Student: How does a nanobody grip a site where small alanines and a proline offer little to hold, with charged side chains all around? The target is an Asp23/Gls24 family envelope stress response protein from Pseudonocardiaceae.

Target: MEPAEHVEPAERVEAALLAHPSVARLHGGFASYLPGRRVDGVRLTDRTAVSVVLRAGRPIPEVVEELRAAVREVAGPAPVDITVADLEDL

Starting nanobody: QVQLVESGGGLVQAGGSLRLSCAASGFTEDFRGMAWFRRAPGKEREFVAAIVIKYGFTFYTDSVKGRFTISRDHAKNTVSLQMNSLRPEDTAVYYCATRERRRSPIYWGQGTRVTVSA

Structure prediction before any mutation:
Amino acid sequence: MEPAEHVEPAERVEAALLAHPSVARLHGGFASYLPGRRVDGVRLTDRTAVSVVLRAGRPIPEVVEELRAAVREVAGPAPVDITVADLEDL
Amino acid sequence: QVQLVESGGGLVQAGGSLRLSCAASGFTEDFRGMAWFRRAPGKEREFVAAIVIKYGFTFYTDSVKGRFTISRDHAKNTVSLQMNSLRPEDTAVYYCATRERRRSPIYWGQGTRVTVSA
């Protein structure tokens, strides 16, 4: 098992969400600002808020719970708020 | 065109182990992650495990934590799922899935059948 690189918390959340095949992209309704870059669709306060566009085809509540678990795995136990901003049909 | 090929399925007794592999080819860009899903007879496809390729983070559905391990081979575009302590309720067709970094469709393999007998 390859060790994870040390990355900023917002980058960890972004990577975990985008690795899930049901996530088409993050949605830019809000963002985290890091040195030299921006992470759309992730906000870290006392809560972790994320906004995603999902691909259609799977039950949304199931996908959301999978994403919640992924975010907790990489960002810790803070409450996770997930917004599904849109669905993409292909 | 991206192709995913699963292998390693078969018949195993409860308590046993299997190792599934997913070989990926045809990418025009780096892919972001690889996931395993499964479909039991009469049920919808459910998420099993995923790995973030760039950083190596892994995450699992609760029912397989501690029993299944997803990993990647750095020298190959191959992701594996080591399944230990198998139970009859793990019986399903297992699919690997991914997509390219940009707005690509989800690519699915054809699936590999795992049967766990009591």
């Amino acid at each position: 098992m390859e060790p994870a690189e040390h990355v900023e918390p917002a980058e960890r959340v972004e990577a975990a969400l985008l690795a899930h095949p049901s996530v088409a992209r993050l949605h830019g309704g809000f963002a985290s600002y890091l040195p030299g870059r921006r992470v759309d669709g992730v906000r870290l306060t006392d809560r972790t808020a994320v906004s995603v566009v999902l691909r259609a085809g799977r039950p949304i509540p199931e996908v959301v719970e999978e994403l919640r678990a992924a975010v907790r795995e990489v960002a810790g136990p803070a409450p996770v708020d997930i917004t599904v901003a849109d669905l993409e049909d292909l | 065109q991206v192709q995913l090929v699963e292998s390693g399925g078969g018949l195993v007794q409860a308590g046993g182990s299997l190792r599934l592999s997913c070989a990926a080819s045809g990418f025009t860009e780096d892919f972001r992650g690889m996931a395993w899903f499964r479909r039991a007879p009469g049920k919808e496809r459910e998420f099993v495990a995923a790995i973030v390729i760039k950083y190596g983070f892994t995450f699992y559905t609760d029912s397989v934590k501690g029993r299944f391990t997803i990993s990647r081979d750095h020298a190959k575009n191959t992701v594996s799922l080591q399944m230990n302590s198998l139970r009859p309720e793990d019986t399903a067709v297992y699919y690997c899935a991914t997509r390219e970094r940009r707005r690509s469709p989800i690519y699915w393999g054809q699936g590999t059948r795992v049967t766990v007998s009591a």

Tutor: It has to cover nonpolar surface while satisfying nearby polar groups. The structures here are computed, and every outcome is judged from a modelled interface rather than measured. Numbering runs sequentially along each chain, without an antibody scheme. The reference is the best design so far.

Student: What happens with F59V and P105Y?

Tutor: The variant ranks lower. The binder's Phe59, in CDR2, lies against target Ala16, Ala70 and Glu73, while Pro105 in CDR3 grazes target Arg55. Valine may be too short to bridge those helices, but the variant has no reliable pose, and either edit could be responsible.

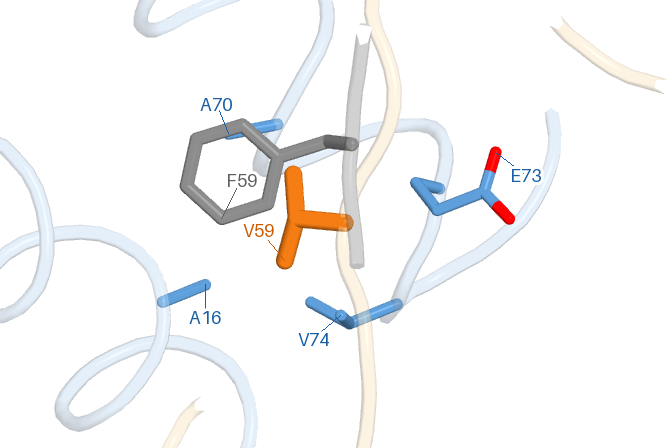
F59V is shown beside target Ala16, Ala70 and Glu73, with the old side chain gray, the new one orange and target residues blue. Throughout, dashed lines are the polar contacts of just the one model drawn; the description keeps to bonds found in a majority of the models.

Student: And F57W?

Tutor: That is a predicted loss. Phe57 in CDR2 covers target Ala4, Arg12 and Val74. With the larger ring, this design cannot be placed confidently, so contacts give no explanation.

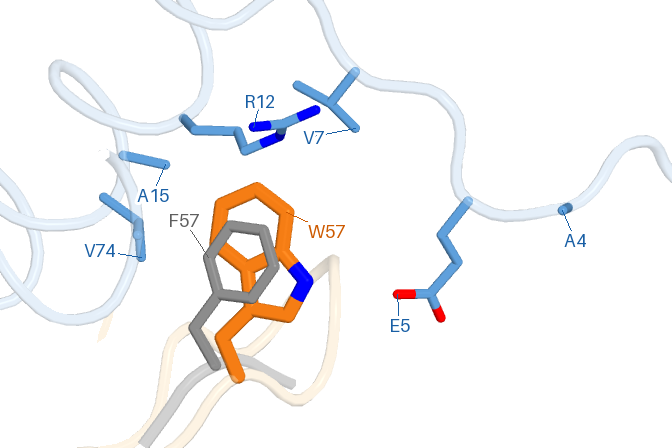
F57W appears with target Ala4, Val7, Arg12 and Val74.

Student: What about T58K with R103W?

Tutor: It is expected to be a weaker binder. Binder Thr58 only brushes target Glu73, and Arg103 in CDR3 sits near target Arg25. Removing that like-charge pairing sounds helpful, but the combined edits leave the binding geometry uncertain.

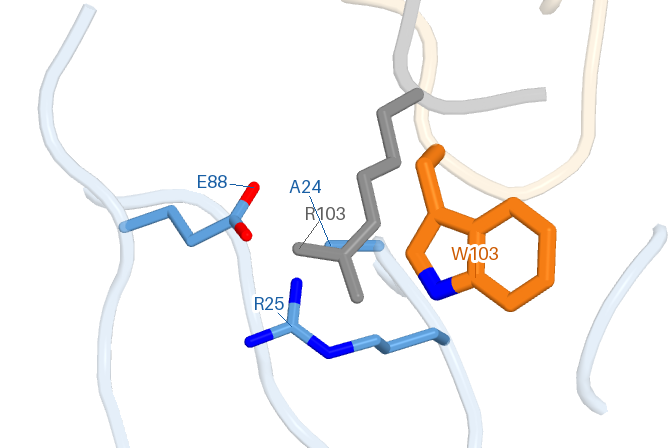
R103W is laid onto the earlier pose near target Ala24, Arg25 and Glu88.

Student: How do P105M and I106V fare?

Tutor: They rank lower. Ile106 in CDR3 rests on target Pro21 and Arg55, whereas Pro105 hardly makes contact. Shortening the isoleucine could cost packing, and replacing the proline could loosen the loop, but no dependable pose settles it.

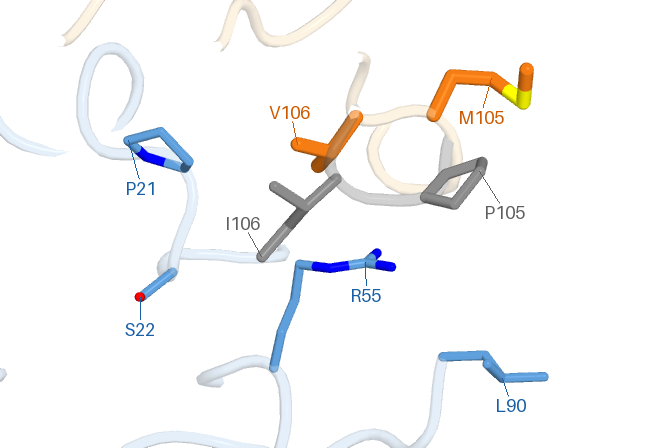
I106V and P105M are drawn with target Pro21, Arg55 and Leu90.

Student: And I106L alone?

Tutor: Another predicted loss. Leucine matches isoleucine in size, yet the fit against target Pro21 and Arg55 is no longer confidently modelled. That suggests branching matters here.

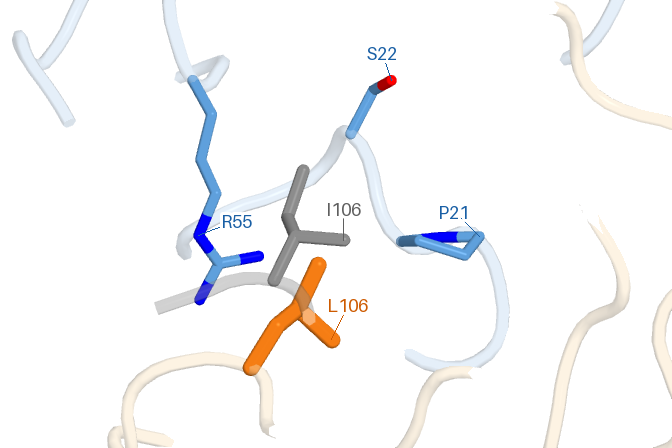
I106L is shown near target Pro21, Ser22 and Arg55.

Student: What comes of Y55V with F59I?

Tutor: This variant ranks lower too, so the start remains the reference. Tyr55 in CDR2 meets target Val7 and Ala15, and Phe59 covers the patch around target Ala70. No convincing pose emerges without the two rings, perhaps because smaller side chains cover these helices poorly.

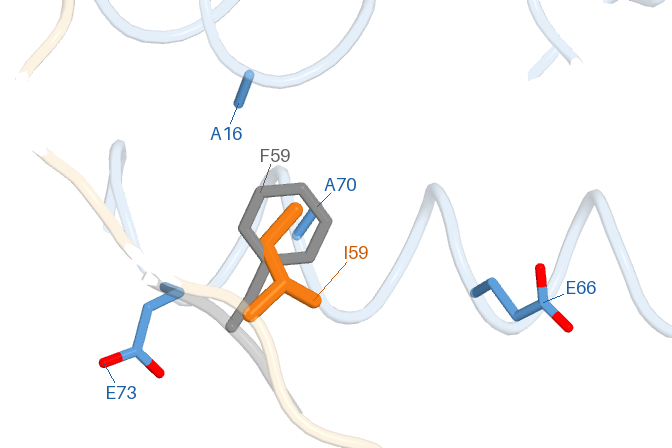
F59I is overlaid on the earlier pose beside target Ala16, Ala70 and Glu73.

Student: What does A35W do?

Tutor: It brings a predicted gain and becomes the reference. Ala35 in CDR1 touches only target Pro21. Tryptophan keeps that contact, reaches target His20 and Glu66, and hydrogen-bonds to the backbone of Ala19. These additions apparently outweigh the packing that binder Phe37, Phe59 and Arg99 lose with target Pro21, Ala16 and Ala24, respectively.

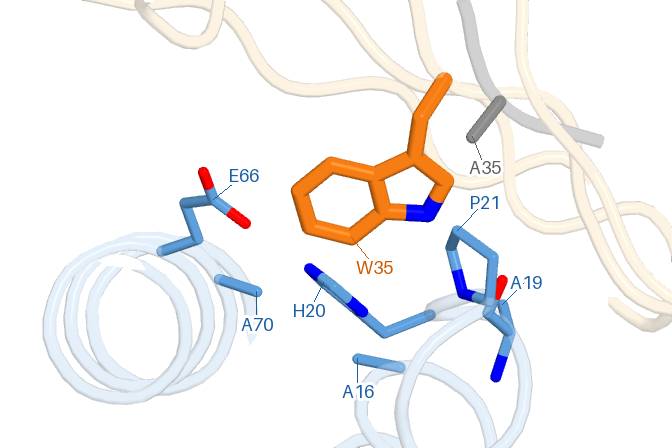
A35W appears among target Ala19, His20, Pro21 and Glu66.

Student: And W35A together with T58A?

Tutor: The pair ranks higher and is carried forward. Binder position 35 returns to touching just target Pro21, and Ala58 grazes target Glu73, where the threonine has no steady contact in the Trp35 design. Binder Arg32 gains hydrogen bonds to the target backbone at Leu18, Val23 and Ala24. This reference is simply the start plus T58A, so that edit explains its advantage over the start, possibly by letting CDR2 settle differently.

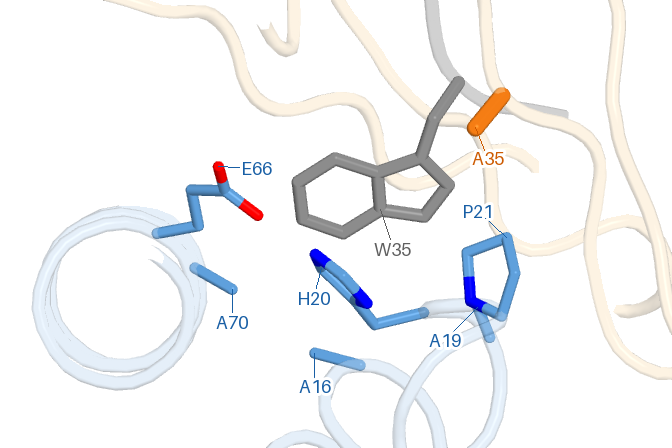
W35A is drawn with target Ala19, His20, Pro21 and Glu66.

Student: What about R32A and S104G?

Tutor: Weaker binding is expected. Ala32 in CDR1 still touches target Leu18 but cannot make the arginine's hydrogen bonds. Gly104 in CDR3 keeps the serine's backbone hydrogen bond to target Arg55. Either the shorter side chain or a more flexible loop could be the cost.

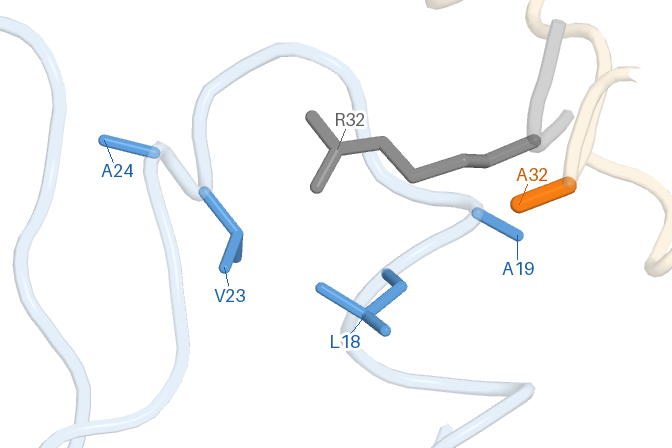
R32A is shown beside target Leu18, Val23 and Ala24.

Student: How does R99Y with I106S compare?

Tutor: It ranks far lower. In the reference, Arg99 in CDR3 lies against target Pro21, Ala24 and Arg55, hydrogen-bonds to the Val23 backbone and forms a salt bridge with Glu88. Tyrosine lacks that charge, and serine lacks the nonpolar bulk Ile106 sets against target Pro21 and Arg55. Both could matter, and the variant has no trustworthy pose.

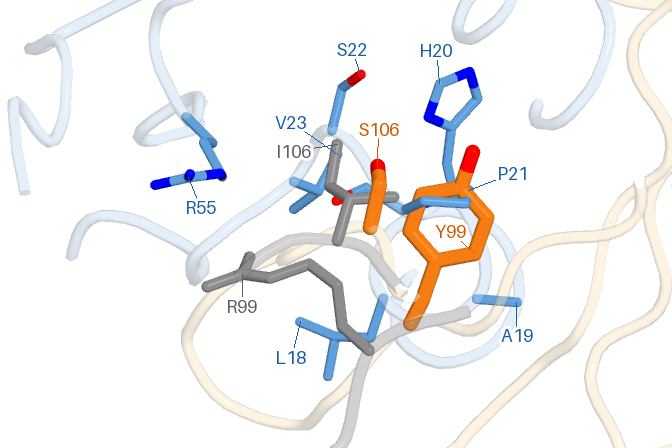
R99Y and I106S are laid onto the earlier pose near target Pro21, Val23 and Arg55.

Student: And R102K?

Tutor: It ranks about the same and is not kept. Neither side chain at this CDR3 position holds a steady target contact. Binder Arg103 gains packing and a salt bridge with target Glu88, while Arg32 loses its bonds to the target backbone, so the changes may cancel.

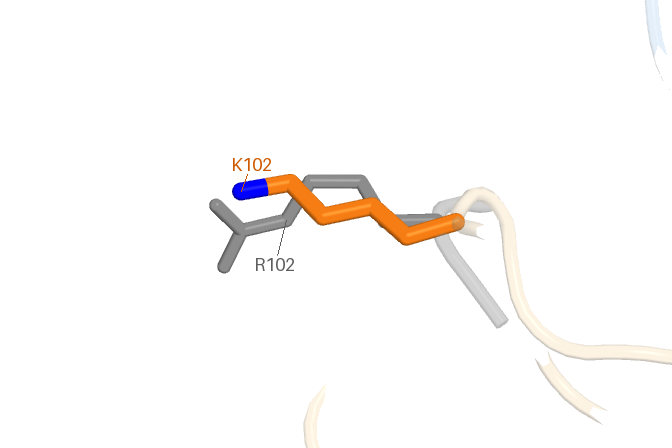
R102K is shown with no target residue close enough to draw.

Student: What does A97V change?

Tutor: The ranking is essentially unchanged, and the reference stays. Valine in CDR3 sits more fully against target Pro21 than alanine does, with no evident benefit.

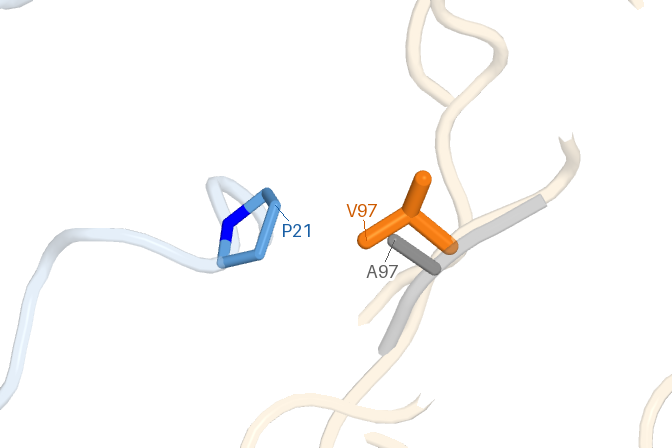
A97V appears next to target Pro21.

Student: What about R99K and P105L?

Tutor: Together they give a predicted loss. Binder Lys99 keeps contact with target Pro21 and hydrogen-bonds to the backbone of Leu18 and Val23, but loses the Glu88 salt bridge and the Ala24 and Arg55 packing. Binder Arg32 also loses its hydrogen bonds. Leu105, like the proline, only skims target Arg55.

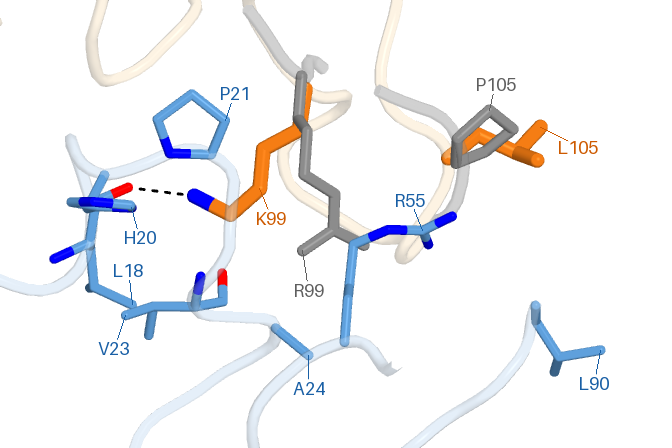
R99K and P105L are drawn with target Leu18, Pro21, Val23 and Arg55.

Student: And R99K with F59L?

Tutor: That also ranks lower. Binder Leu59 keeps the phenylalanine's partners, but Lys99 again misses target Glu88 and Arg55, and Arg32 loses its hydrogen bonds. Binder Ala97 gains packing with target Pro21, while binder Lys54 approaches the like-charged target Arg37. Lysine at 99 is the shared suspect, though it never appears alone.

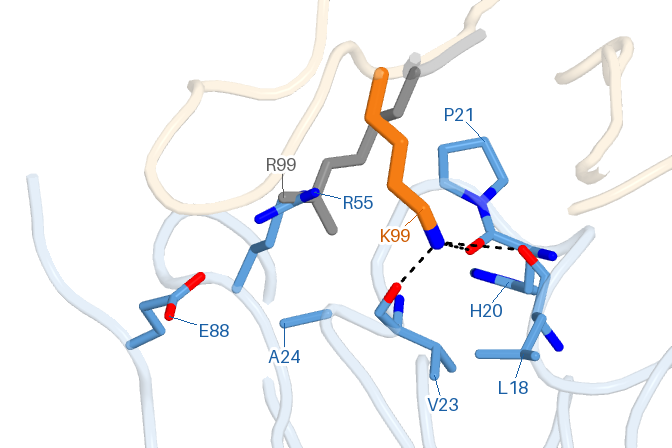
R99K is shown among target Leu18, Pro21, Val23, Arg55 and Glu88.

Student: What happens with F57W and R102K?

Tutor: This variant is expected to be a stronger binder and becomes the reference. Trp57 covers the same target residues as phenylalanine: Ala4, Val7, Arg12 and Val74. Binder Lys102 makes no steady contact, and Arg32's hydrogen bonds disappear, so they seem dispensable. Since R102K alone is neutral, the broader ring plausibly helps. Yet F57W is a predicted loss in the starting design, so any benefit appears to depend on Ala58, Lys102 or both.

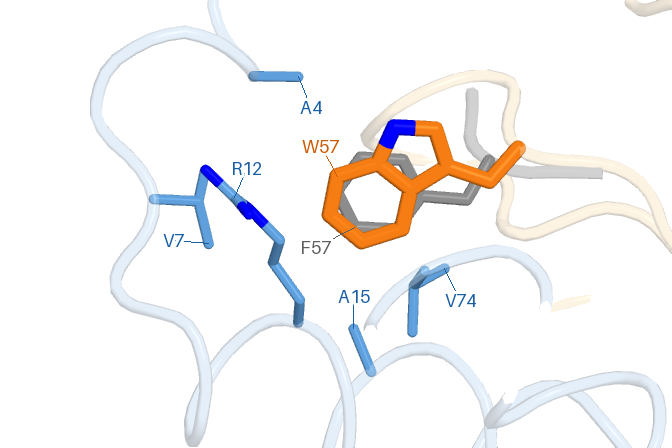
F57W appears against target Ala4, Val7, Arg12 and Val74.

Student: And R32M with A97Y?

Tutor: That is a large predicted loss. Binder Met32 retains contact with target Leu18, and Tyr97 presses on target Pro21, which alanine only grazes. But the pose shifts: Trp57 leaves target Val7, Arg99 loses its packing with target Pro21 and Arg55, and Lys102 pairs with target Glu14 near the like-charged Arg37. Tyrosine may be too bulky where valine fits, though the methionine could contribute.

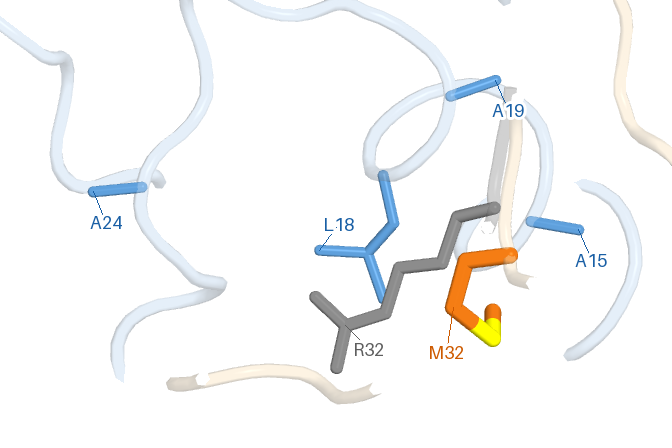
R32M is drawn beside target Ala15, Leu18, Ala19 and Ala24.

Student: Which design is best overall?

Tutor: The one carrying F57W, T58A and R102K. It ranks far higher than the start, and its predicted interface is moderately confident.

Its sequence: QVQLVESGGGLVQAGGSLRLSCAASGFTEDFRGMAWFRRAPGKEREFVAAIVIKYGWAFYTDSVKGRFTISRDHAKNTVSLQMNSLRPEDTAVYYCATRERKRSPIYWGQGTRVTVSA

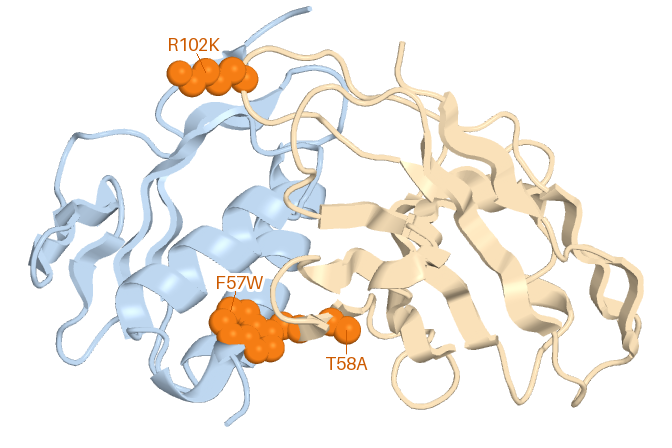
The final complex shows the target in pale blue and the binder in pale orange, with F57W, T58A and R102K as orange spheres.

Student: So what does this target want from a binder?

Tutor: The predictions favor broad nonpolar cover from CDR2, with Val52 and aromatic rings at 55, 57 and 59 lying over the target's helices. Alanine is favored at 58, and tryptophan at 57 in the company of Ala58 and Lys102. Framework Phe37 meets target Arg58, and Phe47 meets target His20 and Glu66.

Around target Pro21, they favor binder Arg99, which both packs and bonds to the target backbone, and Ile106. Binder Arg32 rests on target Leu18, and the backbone of Ser104 bonds to target Arg55. Position 35 accepts alanine or tryptophan, and 97 accepts alanine or valine.

They argue against leucine at 106 and, less directly because those edits come in pairs, against shrinking the CDR2 rings, replacing Arg32 or Arg99, or putting a large ring at 97.